# Fitting a nanobody to the β-strands of FlhE

An exposed β-sheet poses an awkward chemical problem: hydrophobic, polar and charged side chains stand close together, and a binder must cover the greasy ones without leaving buried polar groups unpaired. The site considered here, on the flagellar protein FlhE of Yersinia enterocolitica, consists mostly of strands and presents such a mixture.

Target sequence: SGSWVADDIGITQSVRGVAISAKPLQSPVALAQDNARIVSISWRYQLMSAAPDGLQVKLCTPTRCMPLEGGSGLSRGLAGEAAATQLTFIYFIAGKGRVNPPLQVINHQVIVNYR

Starting nanobody: EVQVVESGGGLVQPGGSLRLSCAASGFTAGSYISIIGWYRQAPGNQHERVAIISRNGRAKYPDSVKGRFTISRDNAKNTGYLQMNSLKSEDTAVYYCATVFFSPGAPNEIYWGQGTQVTVSS

Here is the predicted structure of the unmutated complex.
């Protein structure tokens, strides 16, 4: 068992109705075991201002996604995925038109617990 | 406790240059700055991100400052820098440094400085 942590600069989005994918996150160090699997993920994304109405955020492996409720949490929604996987934050703002102020994600982070 | 202090603001003529510094202190063992960002706010306006840099040196800039501003960091000194060249009156604002701080066993935290005034006028 073990854990790894990664974070990165978030995205900026000024329009509704268009999903934007951040640069994928992955373990900064090689995992000792090739067959390690995700047990749970603690996640956080931090915004410059209040979340716009209709903000939907999900965290995805190459094979599936889990929705994120609020700016931080702990979830087993990706349990069983490969621990060495890439994880991508995807941001979407429901509706049409511009977002003012723009969505500015300062940082997003995962802590991946695996066994 | 973590403290973030900006410096280097001031009055400069259009076309001039300034270098802002952002020094962080108060670290515990195993903690470090993950991300450094510079944001500015002029009266009546929203905050605008003008530069952001990751621990490995990847930087981003909006079009309004690209080619004129350069962010850098010295990880050994826990200090970030914003080199601002070819300054315009539109760059007049209070500039804030934000640091995203890694601490072992805890979620990242953001610490903001108090801001430094940059004024570009003849």
């Amino acid at each position: 068992s073990g854990s790894w942590v990664a974070d990165d600069i978030g995205i900026t989005q000024s329009v509704r109705g268009v999903a934007i994918s951040a640069k994928p996150l992955q373990s900064p160090v090689a995992l000792a075991q090739d067959n390690a699997r995700i047990v749970s993920i603690s996640w956080r994304y931090q915004l410059m201002s209040a979340a716009p109405d209709g903000l939907q955020v999900k965290l995805c492996t190459p094979t599936r996604c889990m929705p994120l409720e609020g700016g931080s949490g702990l979830s087993r929604g990706l349990a069983g995925e490969a621990a060495a996987t890439q994880l991508t934050f995807i941001y979407f703002i429901a509706g049409k038109g511009r977002v003012n102020p723009p969505l500015q994600v300062i940082n997003h982070q995962v802590i991946v617990n695996y066994r | 406790e973590v403290q973030v202090v900006e410096s280097g603001g001031g009055l400069v003529q259009p076309g001039g240059s300034l270098r802002l510094s952002c020094a962080a202190s108060g670290f515990t063992a195993g903690s470090y700055i993950s991300i450094i960002g510079w944001y500015r706010q002029a009266p009546g306006n929203q905050h605008e991100r003008v530069a952001i840099i990751s621990r490995n040196g990847r930087a981003k800039y909006p079009d309004s400052v690209k080619g004129r501003f350069t962010i850098s960091r010295d990880n050994a000194k826990n200090t970030g820098y914003l080199q601002m060249n070819s300054l315009k009156s539109e760059d007049t604002a209070v500039y804030y440094c934000a640091t995203v701080f890694f601490s072992p066993g805890a979620p990242n935290e953001i610490y903001w400085g108090q801001g430094t005034q940059v004024t570009v006028s003849s």

All structures and effects on binding are computed, not measured. Residues are numbered sequentially along each chain, without an antibody numbering scheme.

In the starting model, the binder's CDR1 and CDR2 loops meet target D7, D8 and I9. CDR3 lies across target V5, R44, Q46, I106, N107 and Q109, while framework side chains cover target M48. Each mutant makes one change to the working design, meaning the best design so far, and is compared with it.

## 1. P107→E

With P107→E in CDR3, predicted binding is about the same. The proline rests against target R44, so a glutamate might be expected to form a salt bridge, but it only grazes R44 and target S72. Opposite charges can be neighbours without pairing. The working design keeps P107.

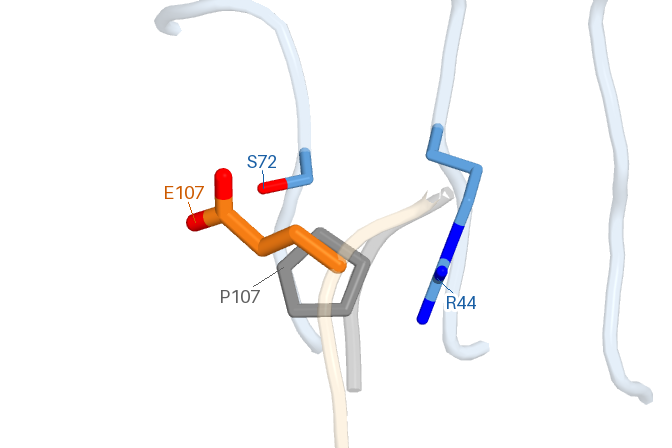
P107→E near target R44 and S72, with the old binder overlaid on the new pose, the old side chain gray, the new one orange and target residues blue. In every panel, a dashed line is a polar contact in that particular model; the text counts only contacts that most of the models share.

## 2. P104→R

P104→R, also in CDR3, gives a better predicted binder. Proline has no steady partner, whereas arginine lies against target I111, and binder F102 gains contact with target Q109 and I111. Since isoleucine is nonpolar, arginine's long hydrocarbon stem probably matters more than its charge. This change is carried forward.

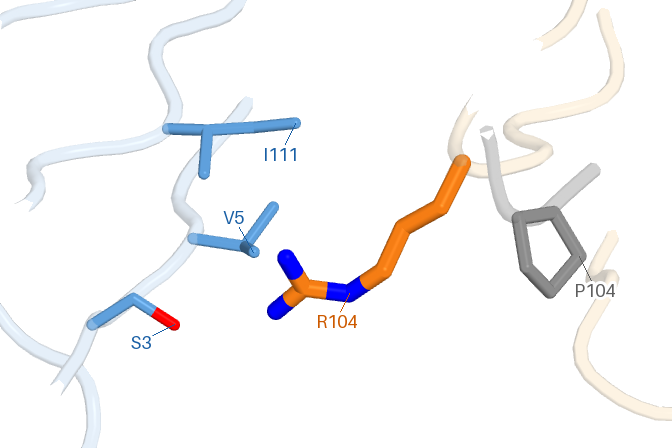
P104→R beside target S3, V5 and I111, with the old binder overlaid on the new pose.

## 3. R104→V

The R104→V mutant comes out far behind in the prediction. Arginine reaches target I111, but with valine the nanobody cannot be placed reliably, leaving no new contacts to interpret. Valine may be too short, although the earlier proline supports a pose without steadily touching I111, so reach is at best a partial explanation. R104 stays.

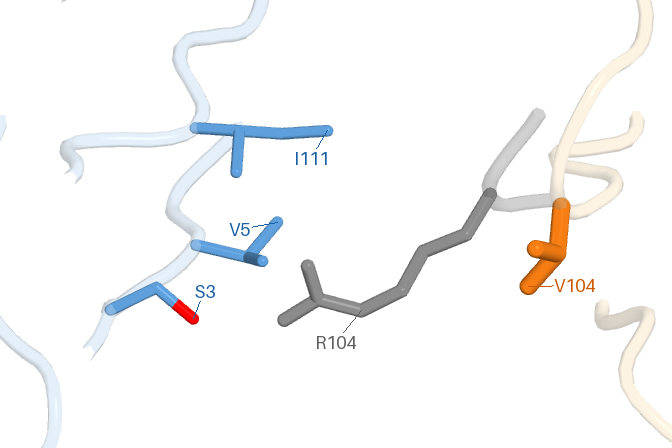
R104→V with target S3, V5 and I111.

## 4. E109→K

E109→K in CDR3 is expected to make a much stronger binder. Although the glutamate pairs with target R44 in the starting model, by now it only brushes target Q46, as does the lysine. The gains lie elsewhere: binder I35 and V100 settle against target I106, and framework Y39 hydrogen-bonds to target Q104. The charge reversal may act indirectly, by changing how the loop sits. K109 joins the working design.

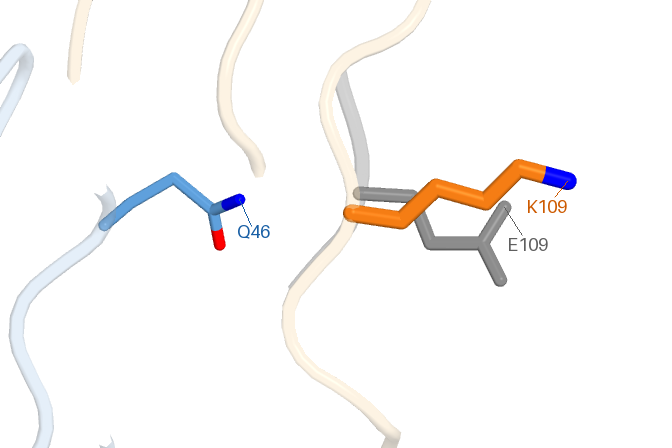
E109→K next to target Q46.

## 5. I52→M

In CDR2, I52→M yields a far poorer predicted binder. Both side chains touch target I9, but binder S54 loses its contact with I9, binder I35 leaves target I106, and the bond from binder Y39 to target Q104 disappears. New hydrogen bonds from binder R49 and R58 do not compensate. Branched isoleucine may support the surrounding packing better than flexible methionine, and I52 is retained.

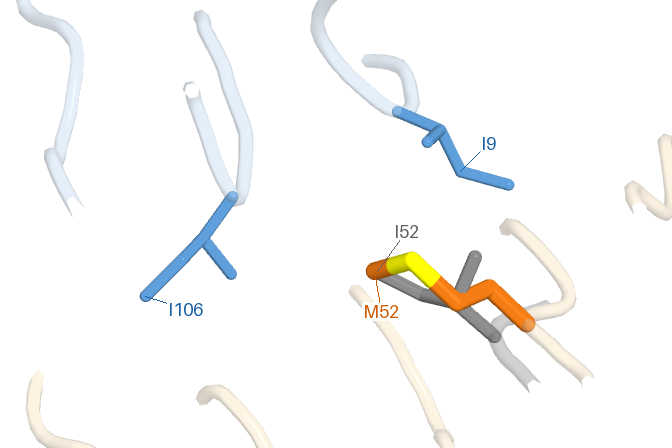
I52→M with target I9 and I106.

## 6. R104→L

R104→L leaves the prediction essentially level. Leucine takes over arginine's contact with target I111, which suggests that this CDR3 position needs to supply nonpolar surface and can do without a positive charge. With no clear gain, the working design keeps arginine.

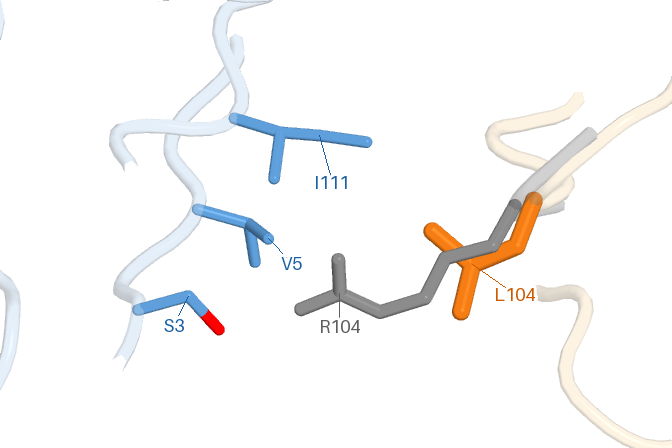
R104→L alongside target S3, V5 and I111.

## 7. N108→Y

The CDR3 change N108→Y comes out behind in the prediction. Asparagine leans on target R44; tyrosine keeps that contact, extends to target Q109 and hydrogen-bonds to target N107. However, binder I35 and V100 lose target I106, and binder F102 loses target V5. The larger ring seems to win its own contacts at the expense of hydrophobic packing elsewhere. N108 remains.

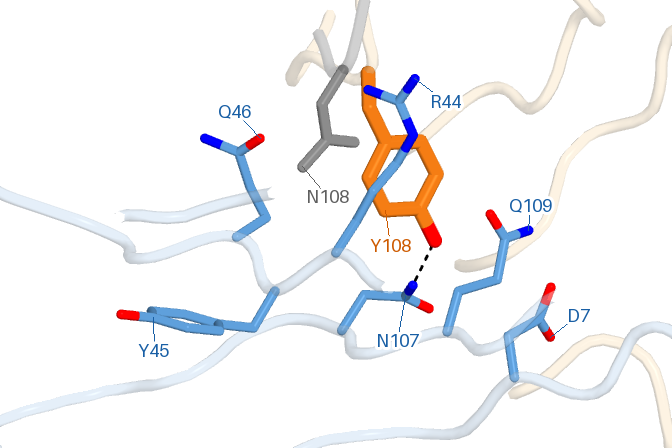
N108→Y among target residues including R44, N107 and Q109.

## 8. I110→L

I110→L in CDR3 is expected to give a weaker binder. Isoleucine sits against target Q46, while leucine only skims target Q46 and I106. Binder I35 and V100 also lose hold of I106. These side chains are isomers, so the likely cause is shape: moving the branch by one carbon may spoil a close fit. The change is dropped.

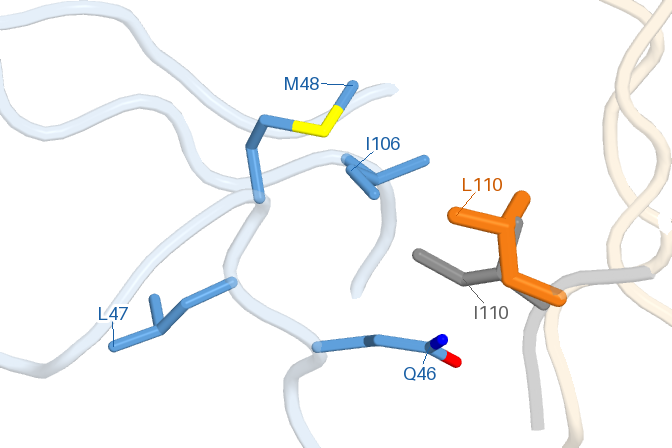
I110→L near target Q46, L47, M48 and I106.

## 9. I110→F

With I110→F, the nanobody is a much poorer predicted binder. Phenylalanine gives up isoleucine's contact with target Q46 and meets target I106 instead, while binder I35 and V100 come away from I106. The ring may be displacing neighbours that already cover this patch. The working design keeps I110.

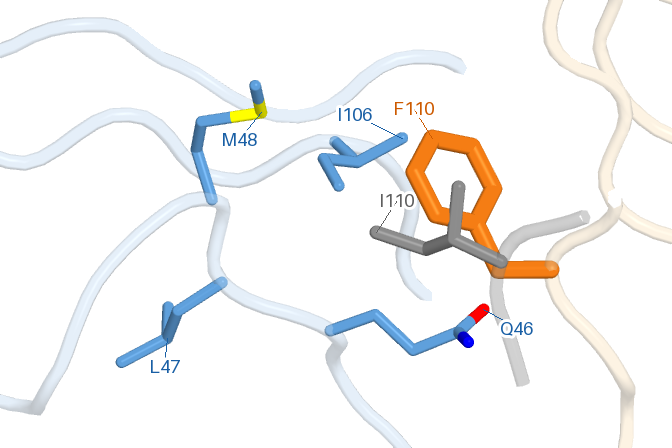
I110→F near target Q46, L47, M48 and I106.

## 10. S54→Y

S54→Y in CDR2 falls far behind in the prediction. The small serine lies against target I9, and the tyrosine mutant has no dependable modelled arrangement on the target. A large, rigid ring may not fit here, but there are no contacts to confirm that. Serine stays.

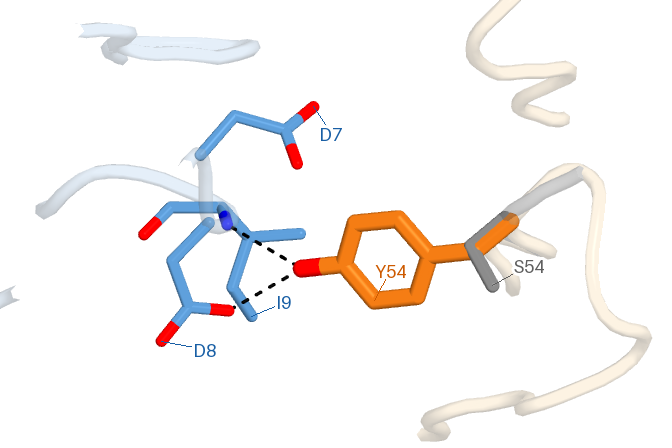
S54→Y by target D7, D8 and I9, with the old binder overlaid on the new pose.

## 11. R104→I

Predicted binding hardly moves with R104→I. Like arginine and leucine, isoleucine touches target I111. It also shares valine's branching next to the backbone, so branching alone is unlikely to explain mutant 3. The extra carbon may matter, though valine is tested only in an earlier working design. R104 is kept.

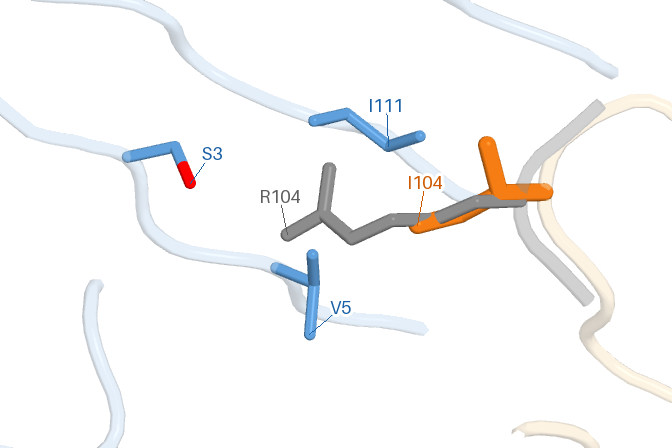
R104→I with target S3, V5 and I111.

## 12. I53→F

I53→F in CDR2 produces a poorer predicted binder. Either side chain makes only glancing contact with target I9. Elsewhere, hydrogen bonds vanish between binder Y32 and target D7, and between binder K60 and the backbone of target G10. The added bulk perhaps shifts the surrounding loops. The change is not adopted.

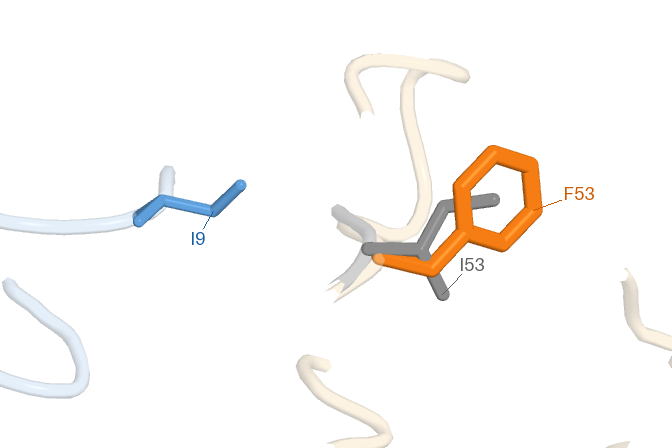
I53→F beside target I9.

## 13. S34→N

The CDR1 mutant S34→N is expected to be a far weaker binder. Serine hydrogen-bonds to target D7, and with asparagine no trustworthy pose emerges. An amide can also donate hydrogen bonds, so the short reach and geometry of the hydroxyl may be what suits this spot. S34 remains.

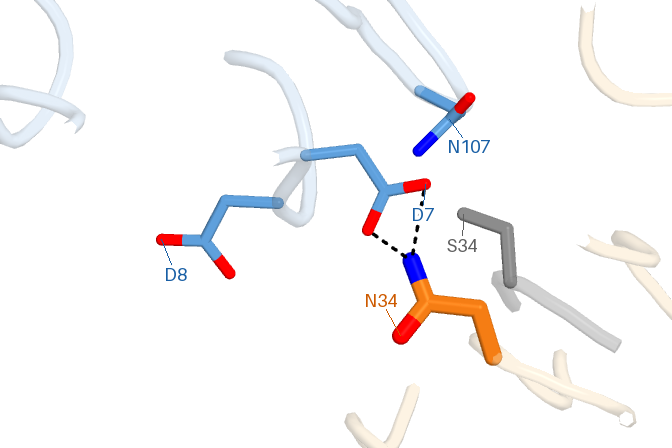
S34→N with target D7, D8 and N107.

## 14. K60→E

K60→E in CDR2 comes out slightly ahead in the prediction. Glutamate keeps lysine's contact with target I9 but loses the hydrogen bond to the backbone of target G10. Meanwhile, binder R58 meets target I9, binder I110 reaches target M48, and binder F101 forms a backbone hydrogen bond with target Q109. Glutamate finds no salt bridge to the target, so the small benefit may come from these adjustments. E60 is carried forward.

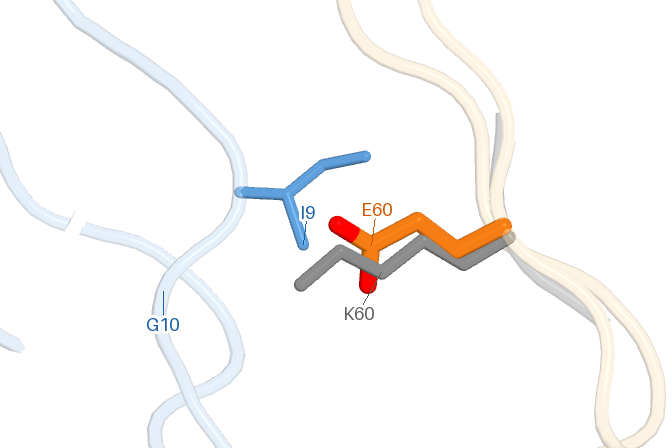
K60→E next to target I9 and G10.

## 15. I35→V

In CDR1, I35→V makes a better predicted binder. Valine touches target I9, I106 and N107 just as isoleucine does, and the backbone bond from binder F101 to target Q109 is lost. The contacts therefore do not explain the gain. Possibly the smaller side chain fills the same space with less strain. V35 enters the working design.

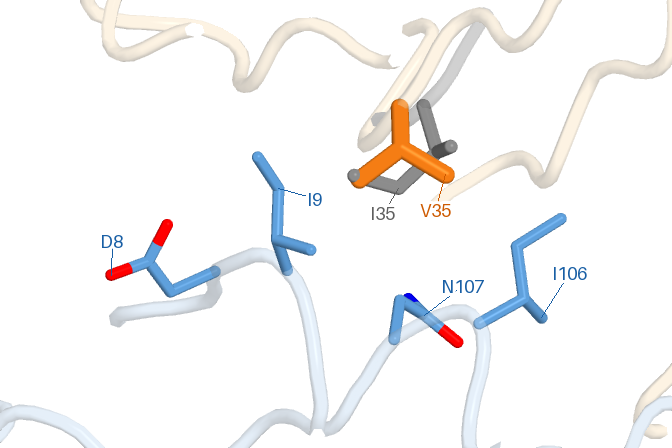
I35→V among target D8, I9, I106 and N107.

## 16. R104→M

R104→M is about as good a predicted binder as the working design. Methionine, long and flexible but uncharged, preserves the contact with target I111. Added hydrogen bonds elsewhere, including one from binder Y39 to target Q104, bring no clear advantage. Arginine stays.

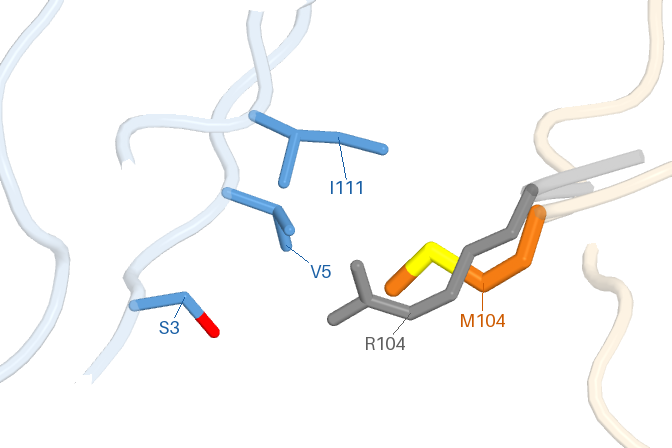
R104→M near target S3, V5 and I111.

## 17. R104→W

The R104→W mutant comes out roughly even in the prediction. Tryptophan rests on target I111 in place of arginine. Tolerance of so large a ring suggests that this position has open space around it, though the extra surface earns nothing evident. The working design is unchanged.

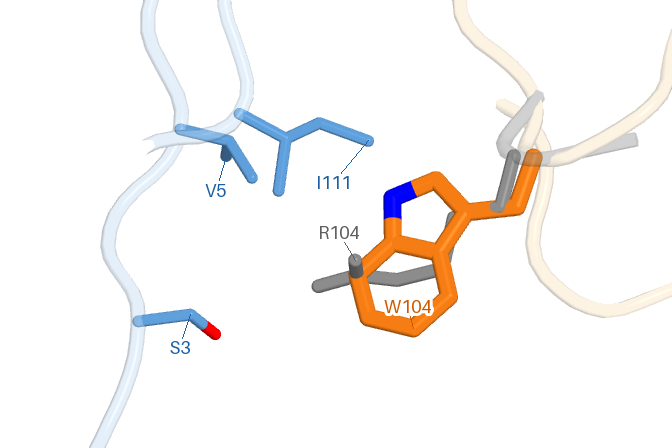
R104→W beside target S3, V5 and I111.

## 18. I110→L

Repeated with E60 and V35 in place, I110→L again gives a poorer predicted binder. Isoleucine now spans target Q46, M48 and I106, whereas leucine misses M48. Binder V35 also loses target I106, and binder R104 loses target I111. The same outcome in a different background strengthens the inference that isoleucine's shape matters, and I110 is retained.

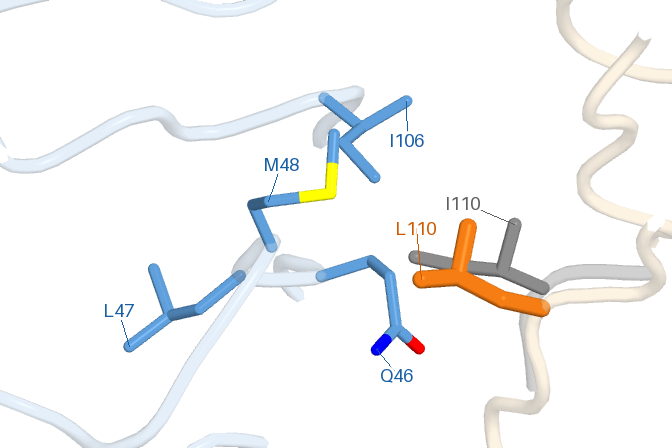
I110→L with target Q46, L47, M48 and I106.

## 19. S54→L

S54→L makes little difference to predicted binding. Serine touches target I9, and leucine extends that contact to target D7 and D8. In exchange, binder Y32 loses its hydrogen bond to D7 and binder V35 leaves I9, so gains and losses may cancel. Some added bulk appears tolerable here, despite the result with tyrosine in an earlier background. S54 is kept.

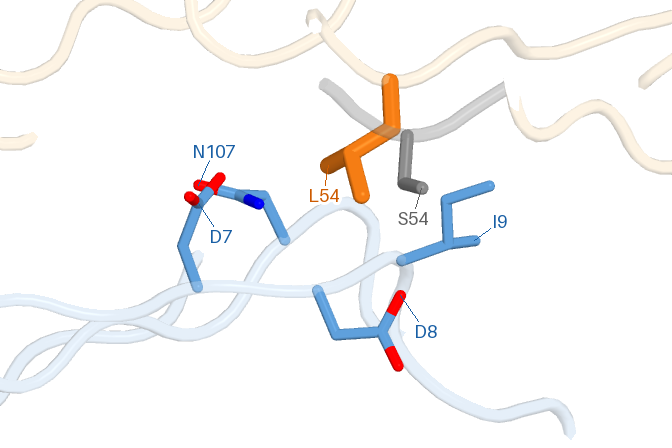
S54→L among target D7, D8, I9 and N107.

## The resulting design

The best design overall is mutant 15, which carries I35→V, K60→E, P104→R and E109→K. It is a far better predicted binder than the starting nanobody, and its interface is modelled with confidence.

Final sequence: EVQVVESGGGLVQPGGSLRLSCAASGFTAGSYISVIGWYRQAPGNQHERVAIISRNGRAEYPDSVKGRFTISRDNAKNTGYLQMNSLKSEDTAVYYCATVFFSRGAPNKIYWGQGTQVTVSS

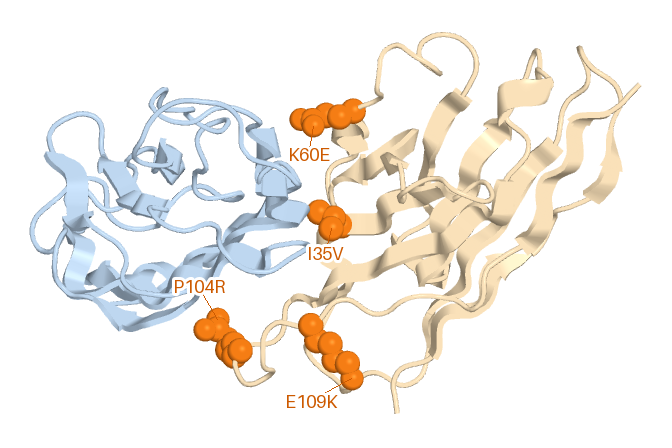
The whole final complex, with FlhE pale blue, the nanobody pale orange and side chains that differ from the start as orange spheres.

## What FlhE wants from a binder

The predictions favor closely fitted nonpolar cover for target I9, I106 and M48. Binder V35, I52, V100 and I110 gather around I106, with V35 and I52 also covering I9, while binder Y39, I110 and W112 meet M48. Among the residues tried, valine is preferred at binder position 35, and isoleucine at 52 and 110. Every mutant that loses the contact between position 35 and target I106 comes out behind, although other contacts always shift too.

Polar groups flank this centre. Binder Y32 and S34 hydrogen-bond to target D7, and binder R55 and R58 form salt bridges with target D7 and D8, respectively. Only position 34 among these is tested, and there the predictions strongly favor serine over asparagine.

Binder F102 and R104 cover target I111. Position 104 is permissive: arginine, leucine, isoleucine, methionine and tryptophan fare alike, while proline is less favorable and valine much less so. Lysine at binder position 109 is strongly favored and glutamate at 60 slightly, apparently through indirect effects.

The predictions argue against the aromatic replacements tried at binder positions 53, 54, 108 and 110. More generally, they disfavor a side chain that gains contacts for itself while loosening its neighbours' hold on the hydrophobic centre.